Q: The target is a glycosyltransferase subfamily 4-like N-terminal domain-containing protein from an Acidobacteriota bacterium: MKPCVLHLVDSFHQGGTERQALQLVRLLHEAGEYRVRMACLSGEGALRYEAERLELGEIPGFPLKSFYDANAVKQLRRLVHFIRAEEIELIHTHDFYTNIFGMTAAKLARTRHEKSSPFITDWIRRA

The starting nanobody, numbered sequentially along its chain, is: EVQLVESGGGLVQPGGSLRLSCAASGRTDSAVLMGWYRQAPGKGRELVAGIWAIVGYTGYADSVKGRFTISRDNAKNTLYLQMNSLRPEDTAVYYCAFITLDDEKDDIRDFRYWGQGTLVTVSS

Predicted complex (target, then binder):
């Protein structure tokens, strides 16, 4: 089965980072070497429609109000579950907050997966 | 499973400094967030400073930025809060908190652990 990669974006607002993320996702999907999924912290933004047109599957959201409240921990738990359920092997985060949130989730999920099946989680950070 | 003991509180003049310590014991290896919270009389408990344990990112309430510093010593399993330039409005009971994410196959649960608190009084 093709390895699955997750691209985590802050939102779908029209910015350079969001456009670059979407273009990379599209090119990876078209190349056919990976199953490609997307997720977001906020589902808002004009580029959401373009992401949905790629038909990668559901784009789950992990909305945060603060980094230090009970909701942040709930969203972290949800992301760890998603990574495991979808057998995500590689996570690419596209901004500062997704790097913190996504890398934490990836390390937690990878630790659990290494007990029964090797799972390599890596991330690329731009900042 | 996690036990937290704060120390270092006391009475101090405005402009003074204190260093709080939080000694952690038990199963601390699953902690994802660590932090200091405070509760002033008649008010709710509020975040003062926090650390995302795995990535090391620190954050502060606006009211304490530039005056307070959170840090940790992983070898001693201790969380610190250095409080400088203290003001009367910093008077509160200060609590250490750890949040863990525990994995029990097919069920990921979060737990929050609190210390007993240490009183900080800033008064002229």
């Amino acid at each position: 089965m093709k390895p699955c990669v997750l691209h985590l974006v802050d939102s779908f607002h029209q910015g350079g980072t969001e456009r670059q993320a979407l273009q990379l996702v599209r090119l990876l999907h078209e190349a056919g070497e990976y199953r490609v999924r997307m997720a977001c912290l906020s589902g808002e933004g004009a580029l959401r429609y373009e992401a949905e047109r790629l038909e990668l599957g559901e784009i789950p959201g992990f909305p945060l109000k603060s980094f230090y409240d009970a909701n942040a921990v709930k969203q972290l738990r949800r992301l760890v579950h998603f990574i495991r359920a979808e057998e995500i092997e590689l996570i690419h985060t596209h901004d500062f907050y997704t790097n913190i949130f996504g890398m934490t989730a990836a390390k937690l999920a990878r630790t659990r997966h290494e007990k029964s099946s090797p799972f390599i989680t890596d991330w690329i950070r731009r900042a | 499973e996690v036990q937290l003991v704060e120390s270092g509180g006391g009475l101090v003049q405005p402009g003074g400094s204190l260093r709080l310590s939080c000694a952690a014991s038990g199963r601390t290896d699953s902690a994802v967030l660590m932090g200091w919270y405070r509760q002033a009389p008649g008010k709710g408990r509020e975040l003062v400073a926090g650390i995302w344990a795995i990535v090391g990112y620190t954050g502060y309430a606006d009211s304490v930025k530039g005056r307070f510093t959170i840090s940790r010593d992983n070898a001693k399993n201790t969380l610190y809060l250095q409080m400088n330039s203290l003001r009367p409005e910093d008077t509160a009971v200060y609590y250490c908190a750890f949040i863990t994410l525990d994995d029990e196959k097919d069920d990921i649960r979060d737990f929050r652990y609190w210390g007993q608190g240490t009183l900080v009084t800033v008064s002229s």

Where do they meet?

A: Nanobody CDR2 covers target F67 and Y68, in a loop, and the helical surface from I100 to L108. CDR1 and the framework also reach Y68, while CDR3 lies along the target helix bearing V73, L76, R77 and R84. All structures and binding effects here are predictions, not measurements, and may be mistaken.

Q: What does L33F/I54L/T58I/G59R do, across CDR1 and CDR2?

A: The calculation strongly disfavors it. Originally, binder L33 and the G59 backbone engage target Y68, and binder I54 meets target T104, K107 and L108. The mutant cannot be placed reliably, and no single mutation can be blamed.

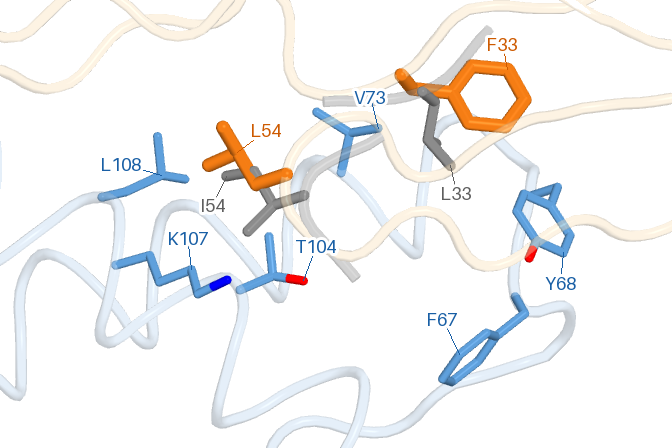
I54L and L33F near target Y68, T104 and K107, with old side chains gray, new ones orange and target residues blue. The close-ups each come from a single predicted structure, whose polar contacts are dashed; only those that persist from model to model count as bonds in the text.

Q: And Y57S, in CDR2?

A: The modelled interface improves, making this the best design so far. Tyrosine rests against target F67, F96 and I100; serine keeps I100 and hydrogen-bonds to Y68. The smaller residue may let its neighbors settle differently: binder L33 gains target D69, and binder W52 trades target T104 for A72.

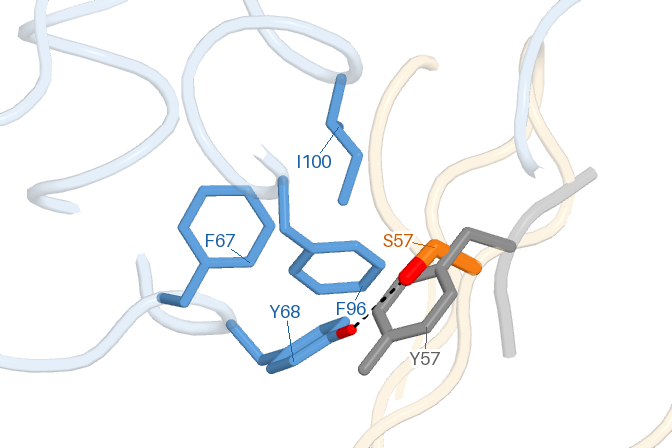
Y57S beside target F67, Y68, F96 and I100.

Q: With S57 kept, what about V32Y/T58E/L101Q/D110Y?

A: It is far inferior by the score, with no dependable pose. It replaces hydrophobic binder V32 and L101, both against target V73, and removes the charge pairing with target R77. Any of these could matter.

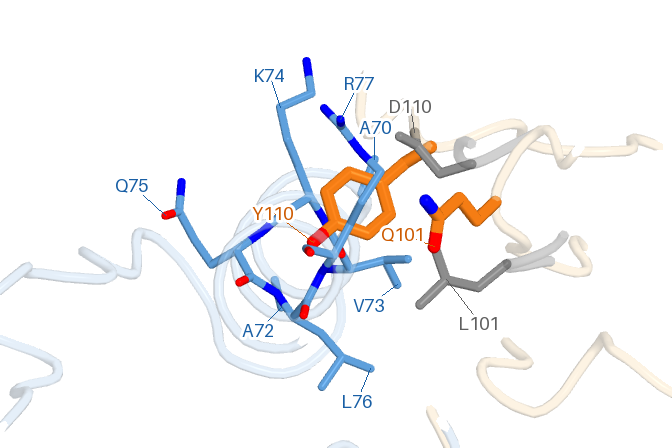
D110Y and L101Q laid onto the earlier design's pose, near target V73, L76 and R77.

Q: How does L101P fare in CDR3?

A: The modelled interface deteriorates sharply. Leucine lies against target V73, L76 and R77, whereas proline holds no lasting contact. Binder D103 also loses its salt bridge to target R84, suggesting that proline distorts the loop.

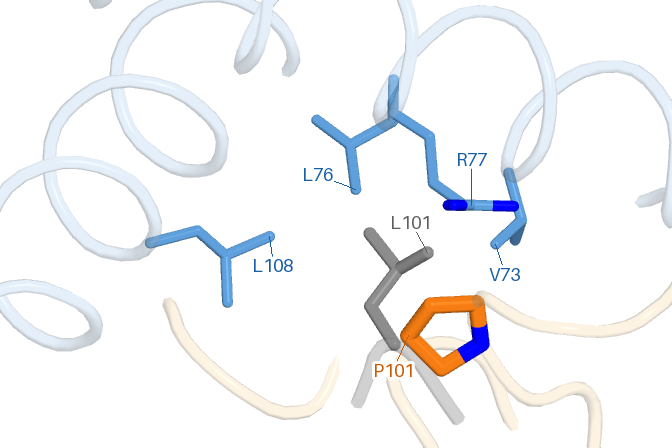
L101P with target V73, L76 and R77.

Q: What happens with S57G?

A: This mutant is inferior by the score. Glycine gives up serine's hydrogen bond to target Y68 and only grazes I100, so shrinking this position apparently has a limit.

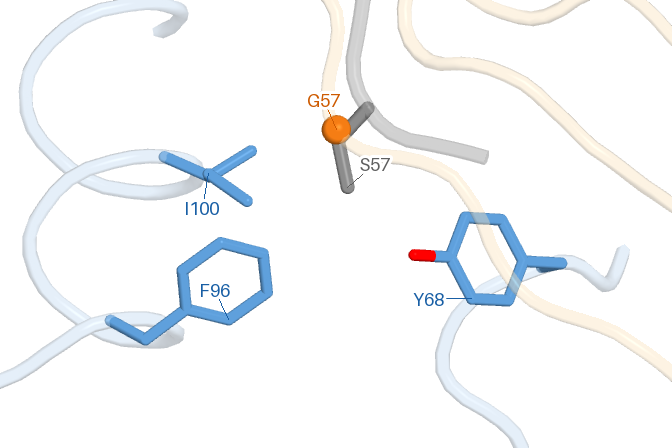
S57G near target Y68, F96 and I100.

Q: And V32A/I51L/V55I/L101A, spanning all three CDRs?

A: It is heavily disfavored by the calculation, and its placement is uncertain. The alanines shorten two side chains that cover target V73, a plausible cost, but their effect cannot be separated from the CDR2 mutations.

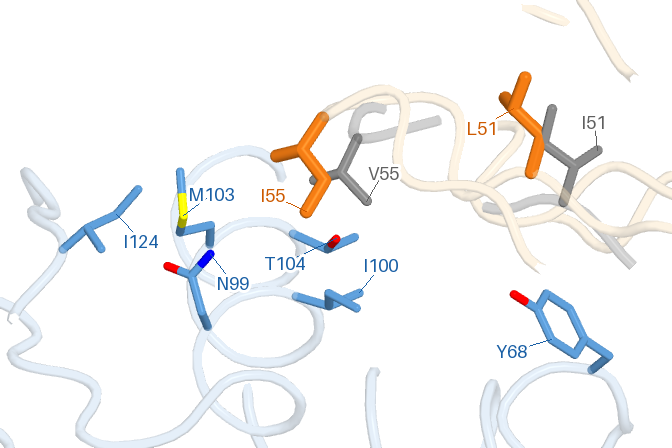
V55I and I51L near target Y68, I100 and M103.

Q: What does G59S do in CDR2?

A: The modelled interface deteriorates greatly. Serine presses against target Y68, which glycine only brushes, while binder W52 loses target V73. Perhaps Y68 needs the room glycine leaves, though the contacts hardly explain so large a drop.

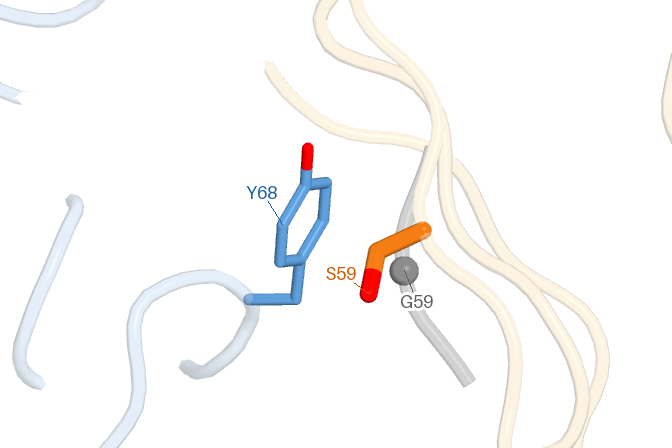
G59S beside target Y68.

Q: What about R112L in the binder's CDR3?

A: The score is essentially unchanged, so the mutation is not kept. Arginine only skims target A70 and leucine finds no stable partner, as fits a peripheral position.

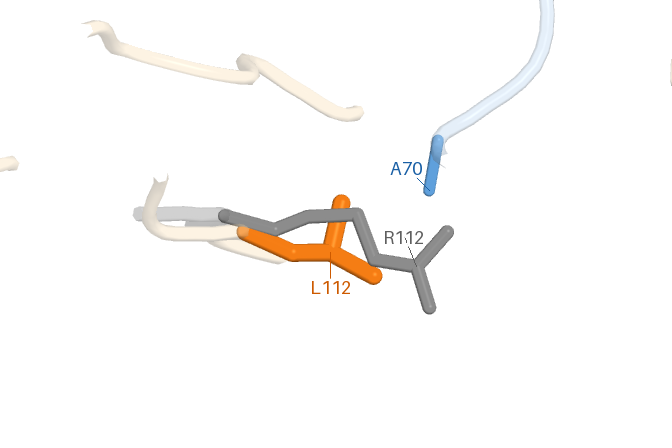
Binder R112L near target A70.

Q: And I99V, earlier in that loop?

A: The calculation disfavors it. Isoleucine spans target A70 and V73, but the shorter valine reaches only V73. Binder V32 and W52 lose V73 too, hinting that this position supports the surrounding packing.

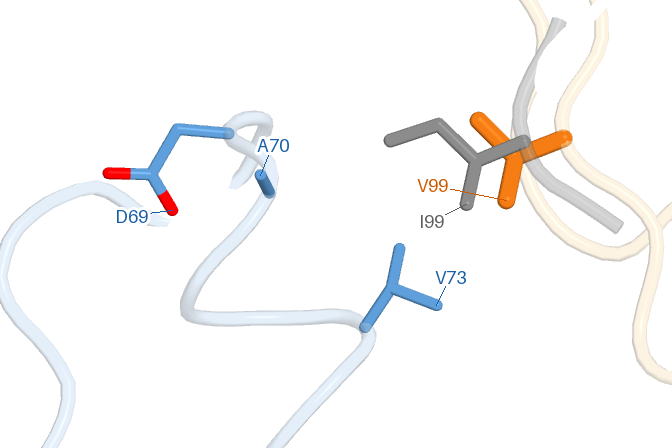
I99V with target D69, A70 and V73.

Q: How does L101E compare?

A: By the score, it is far inferior. Glutamate forms a salt bridge with target R112 but abandons leucine's packing, and the bridges to target R77 and R84 disappear. The new charge pair seems a poor exchange for that hydrophobic anchor.

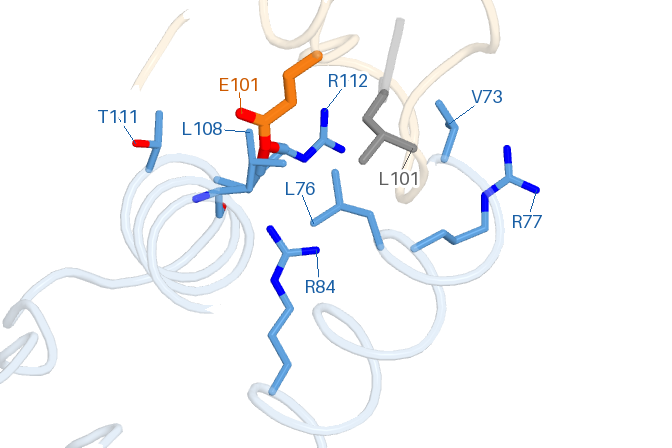
L101E among target L76, R77, R84 and R112.

Q: And L101Y?

A: The modelled interface deteriorates. Tyrosine meets target L108 instead of V73, L76 and R77, and the pose shifts, with CDR1 losing V73. Its bulk combined with a polar tip may suit leucine's spot poorly.

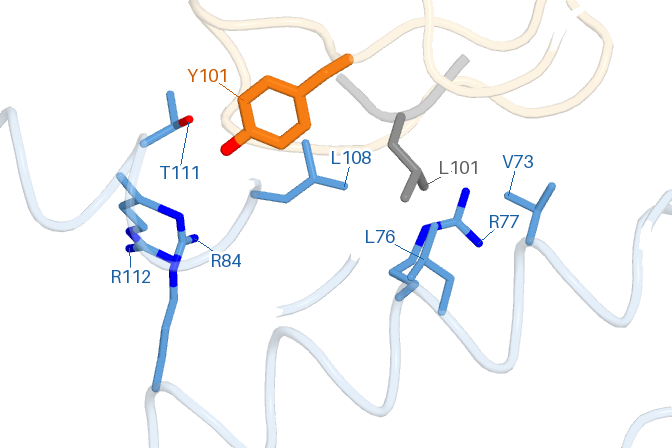
L101Y among target V73, L76, R77 and L108.

Q: What does I54V do in CDR2?

A: The calculation has no clear preference, so isoleucine stays. Both side chains lie against target T104 and K107, suggesting the extra carbon adds little.

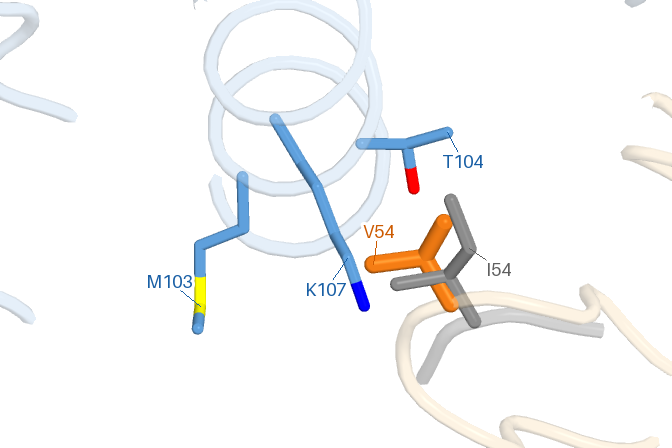
I54V beside target M103, T104 and K107.

Q: What about I54N/S57W/G59M/R112L?

A: This mutant is strongly disfavored by the calculation and lacks a trustworthy pose. Binder R112L is neutral alone, so suspicion falls on CDR2, where a hydrophobic contact turns polar and two small residues beside target Y68 become bulky.

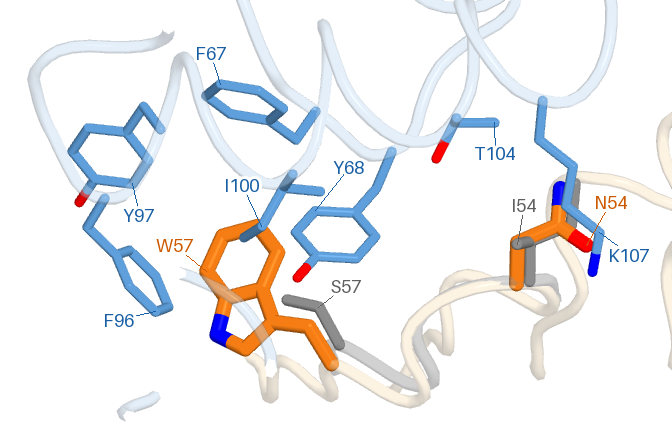
S57W and I54N near target Y68, I100 and T104.

Q: How does I99F fare?

A: It is superior by the score and joins Y57S in the best design so far. Phenylalanine keeps target A70 and V73 and adds D69, probably filling the space more fully. Binder Y37 and G59 regain hydrogen bonds with target Y68, although binder S57 loses its own.

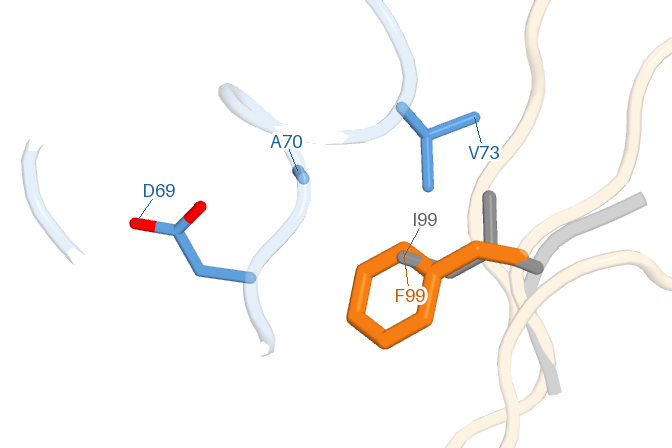
I99F against target D69, A70 and V73.

Q: From there, what does L33F/T58Y/D106G/I108L do?

A: The modelled interface deteriorates. Binder residue 33 keeps target Y68 but loses D69 and V73, and binder G59 loses its backbone hydrogen bond. Binder residue 108 retains its partners, so the CDR1 and CDR2 mutations are likelier causes, though neither is isolated.

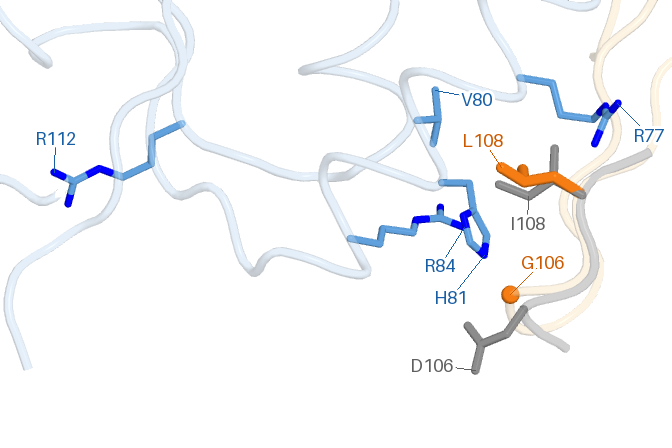
I108L and D106G near target R77, V80, H81 and R84.

Q: And F99L/L101F/I108V/D110R, all in CDR3?

A: It is about level by the score and is not adopted. Binder F101 spreads across target L76, R77, V80 and L108, and binder F111 gains target A70 and V73. That may offset losing the salt bridge to target R77 and binder I108's hold on target R77, V80 and H81.

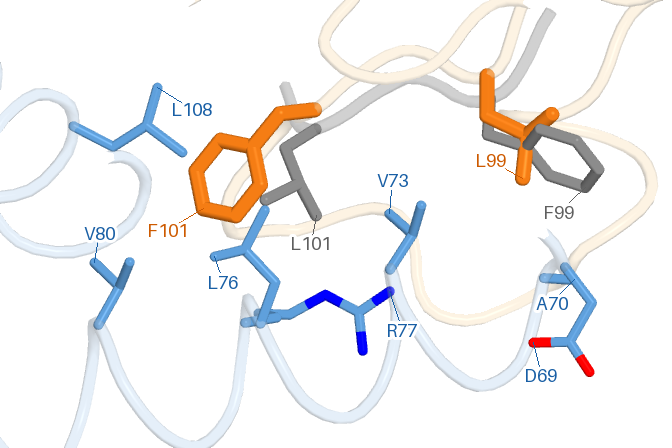
L101F and F99L with target A70, V73, L76 and V80.

Q: What happens with F99N?

A: The calculation disfavors it. Asparagine retains target V73 but loses D69 and A70; a small polar group apparently cannot replace the ring's broad surface.

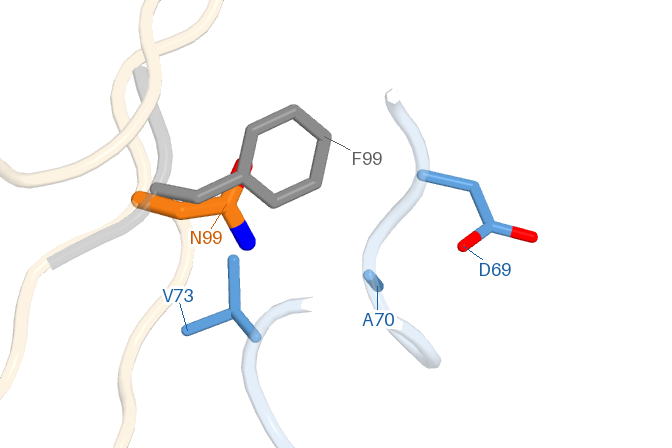
F99N beside target D69, A70 and V73.

Q: And D106G/I108L/F111S/R112E, in CDR3?

A: The modelled interface improves, and all four mutations are kept. Binder L108 covers target R77, V80 and H81 as isoleucine does, while the other new residues make little or no contact. The contacts do not explain the gain, though a more negative loop might suit this basic helix.

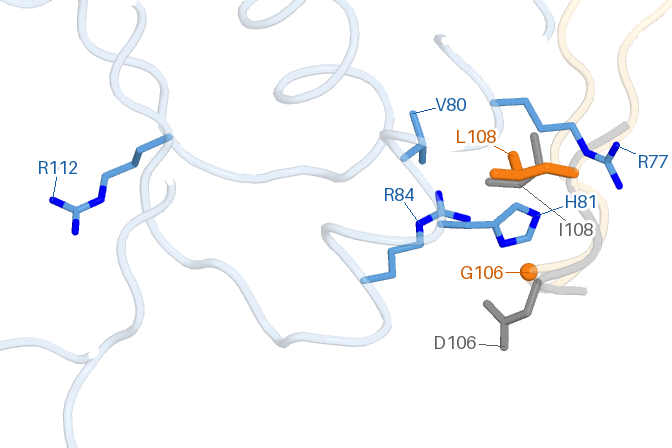
I108L and D106G alongside target R77, V80, H81 and R84.

Q: Which design is best overall?

A: The one carrying Y57S/I99F/D106G/I108L/F111S/R112E, which is far superior to the start by the score and has a confidently predicted interface: EVQLVESGGGLVQPGGSLRLSCAASGRTDSAVLMGWYRQAPGKGRELVAGIWAIVGSTGYADSVKGRFTISRDNAKNTLYLQMNSLRPEDTAVYYCAFFTLDDEKGDLRDSEYWGQGTLVTVSS

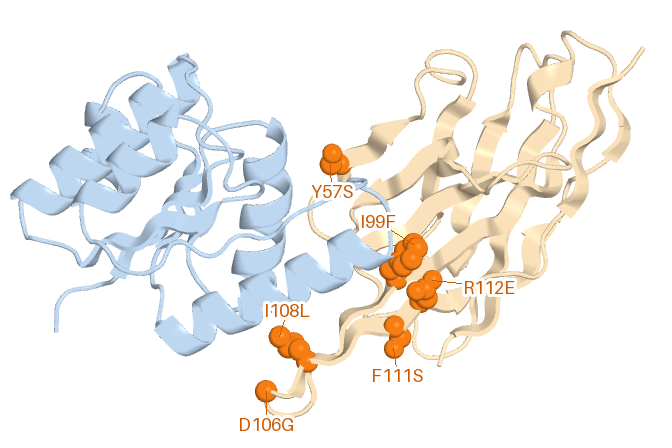
The final complex, with the target pale blue, the binder pale orange and side chains that differ from the start as orange spheres.

Q: What does this target want from a binder?

A: The predictions favor close packing around target F67, Y68 and V73, supplied by binder V32, L33, L47 and W52, with Y37 and W52 hydrogen-bonding to the target backbone. Nearby, they prefer serine at binder position 57 and glycine at 59, while 54 accepts isoleucine or valine.

Along the target helix, they favor a broad hydrophobic side chain at binder 99, phenylalanine above all, and leucine at 101, where phenylalanine is tolerated in one combination. Binder 108 supplies further aliphatic packing, and acidic binder D103 and D110 pair with target R84 and with K74 and R77, respectively. They argue against smaller or polar residues at binder 99, proline, glutamate or tyrosine at 101, and crowding target Y68.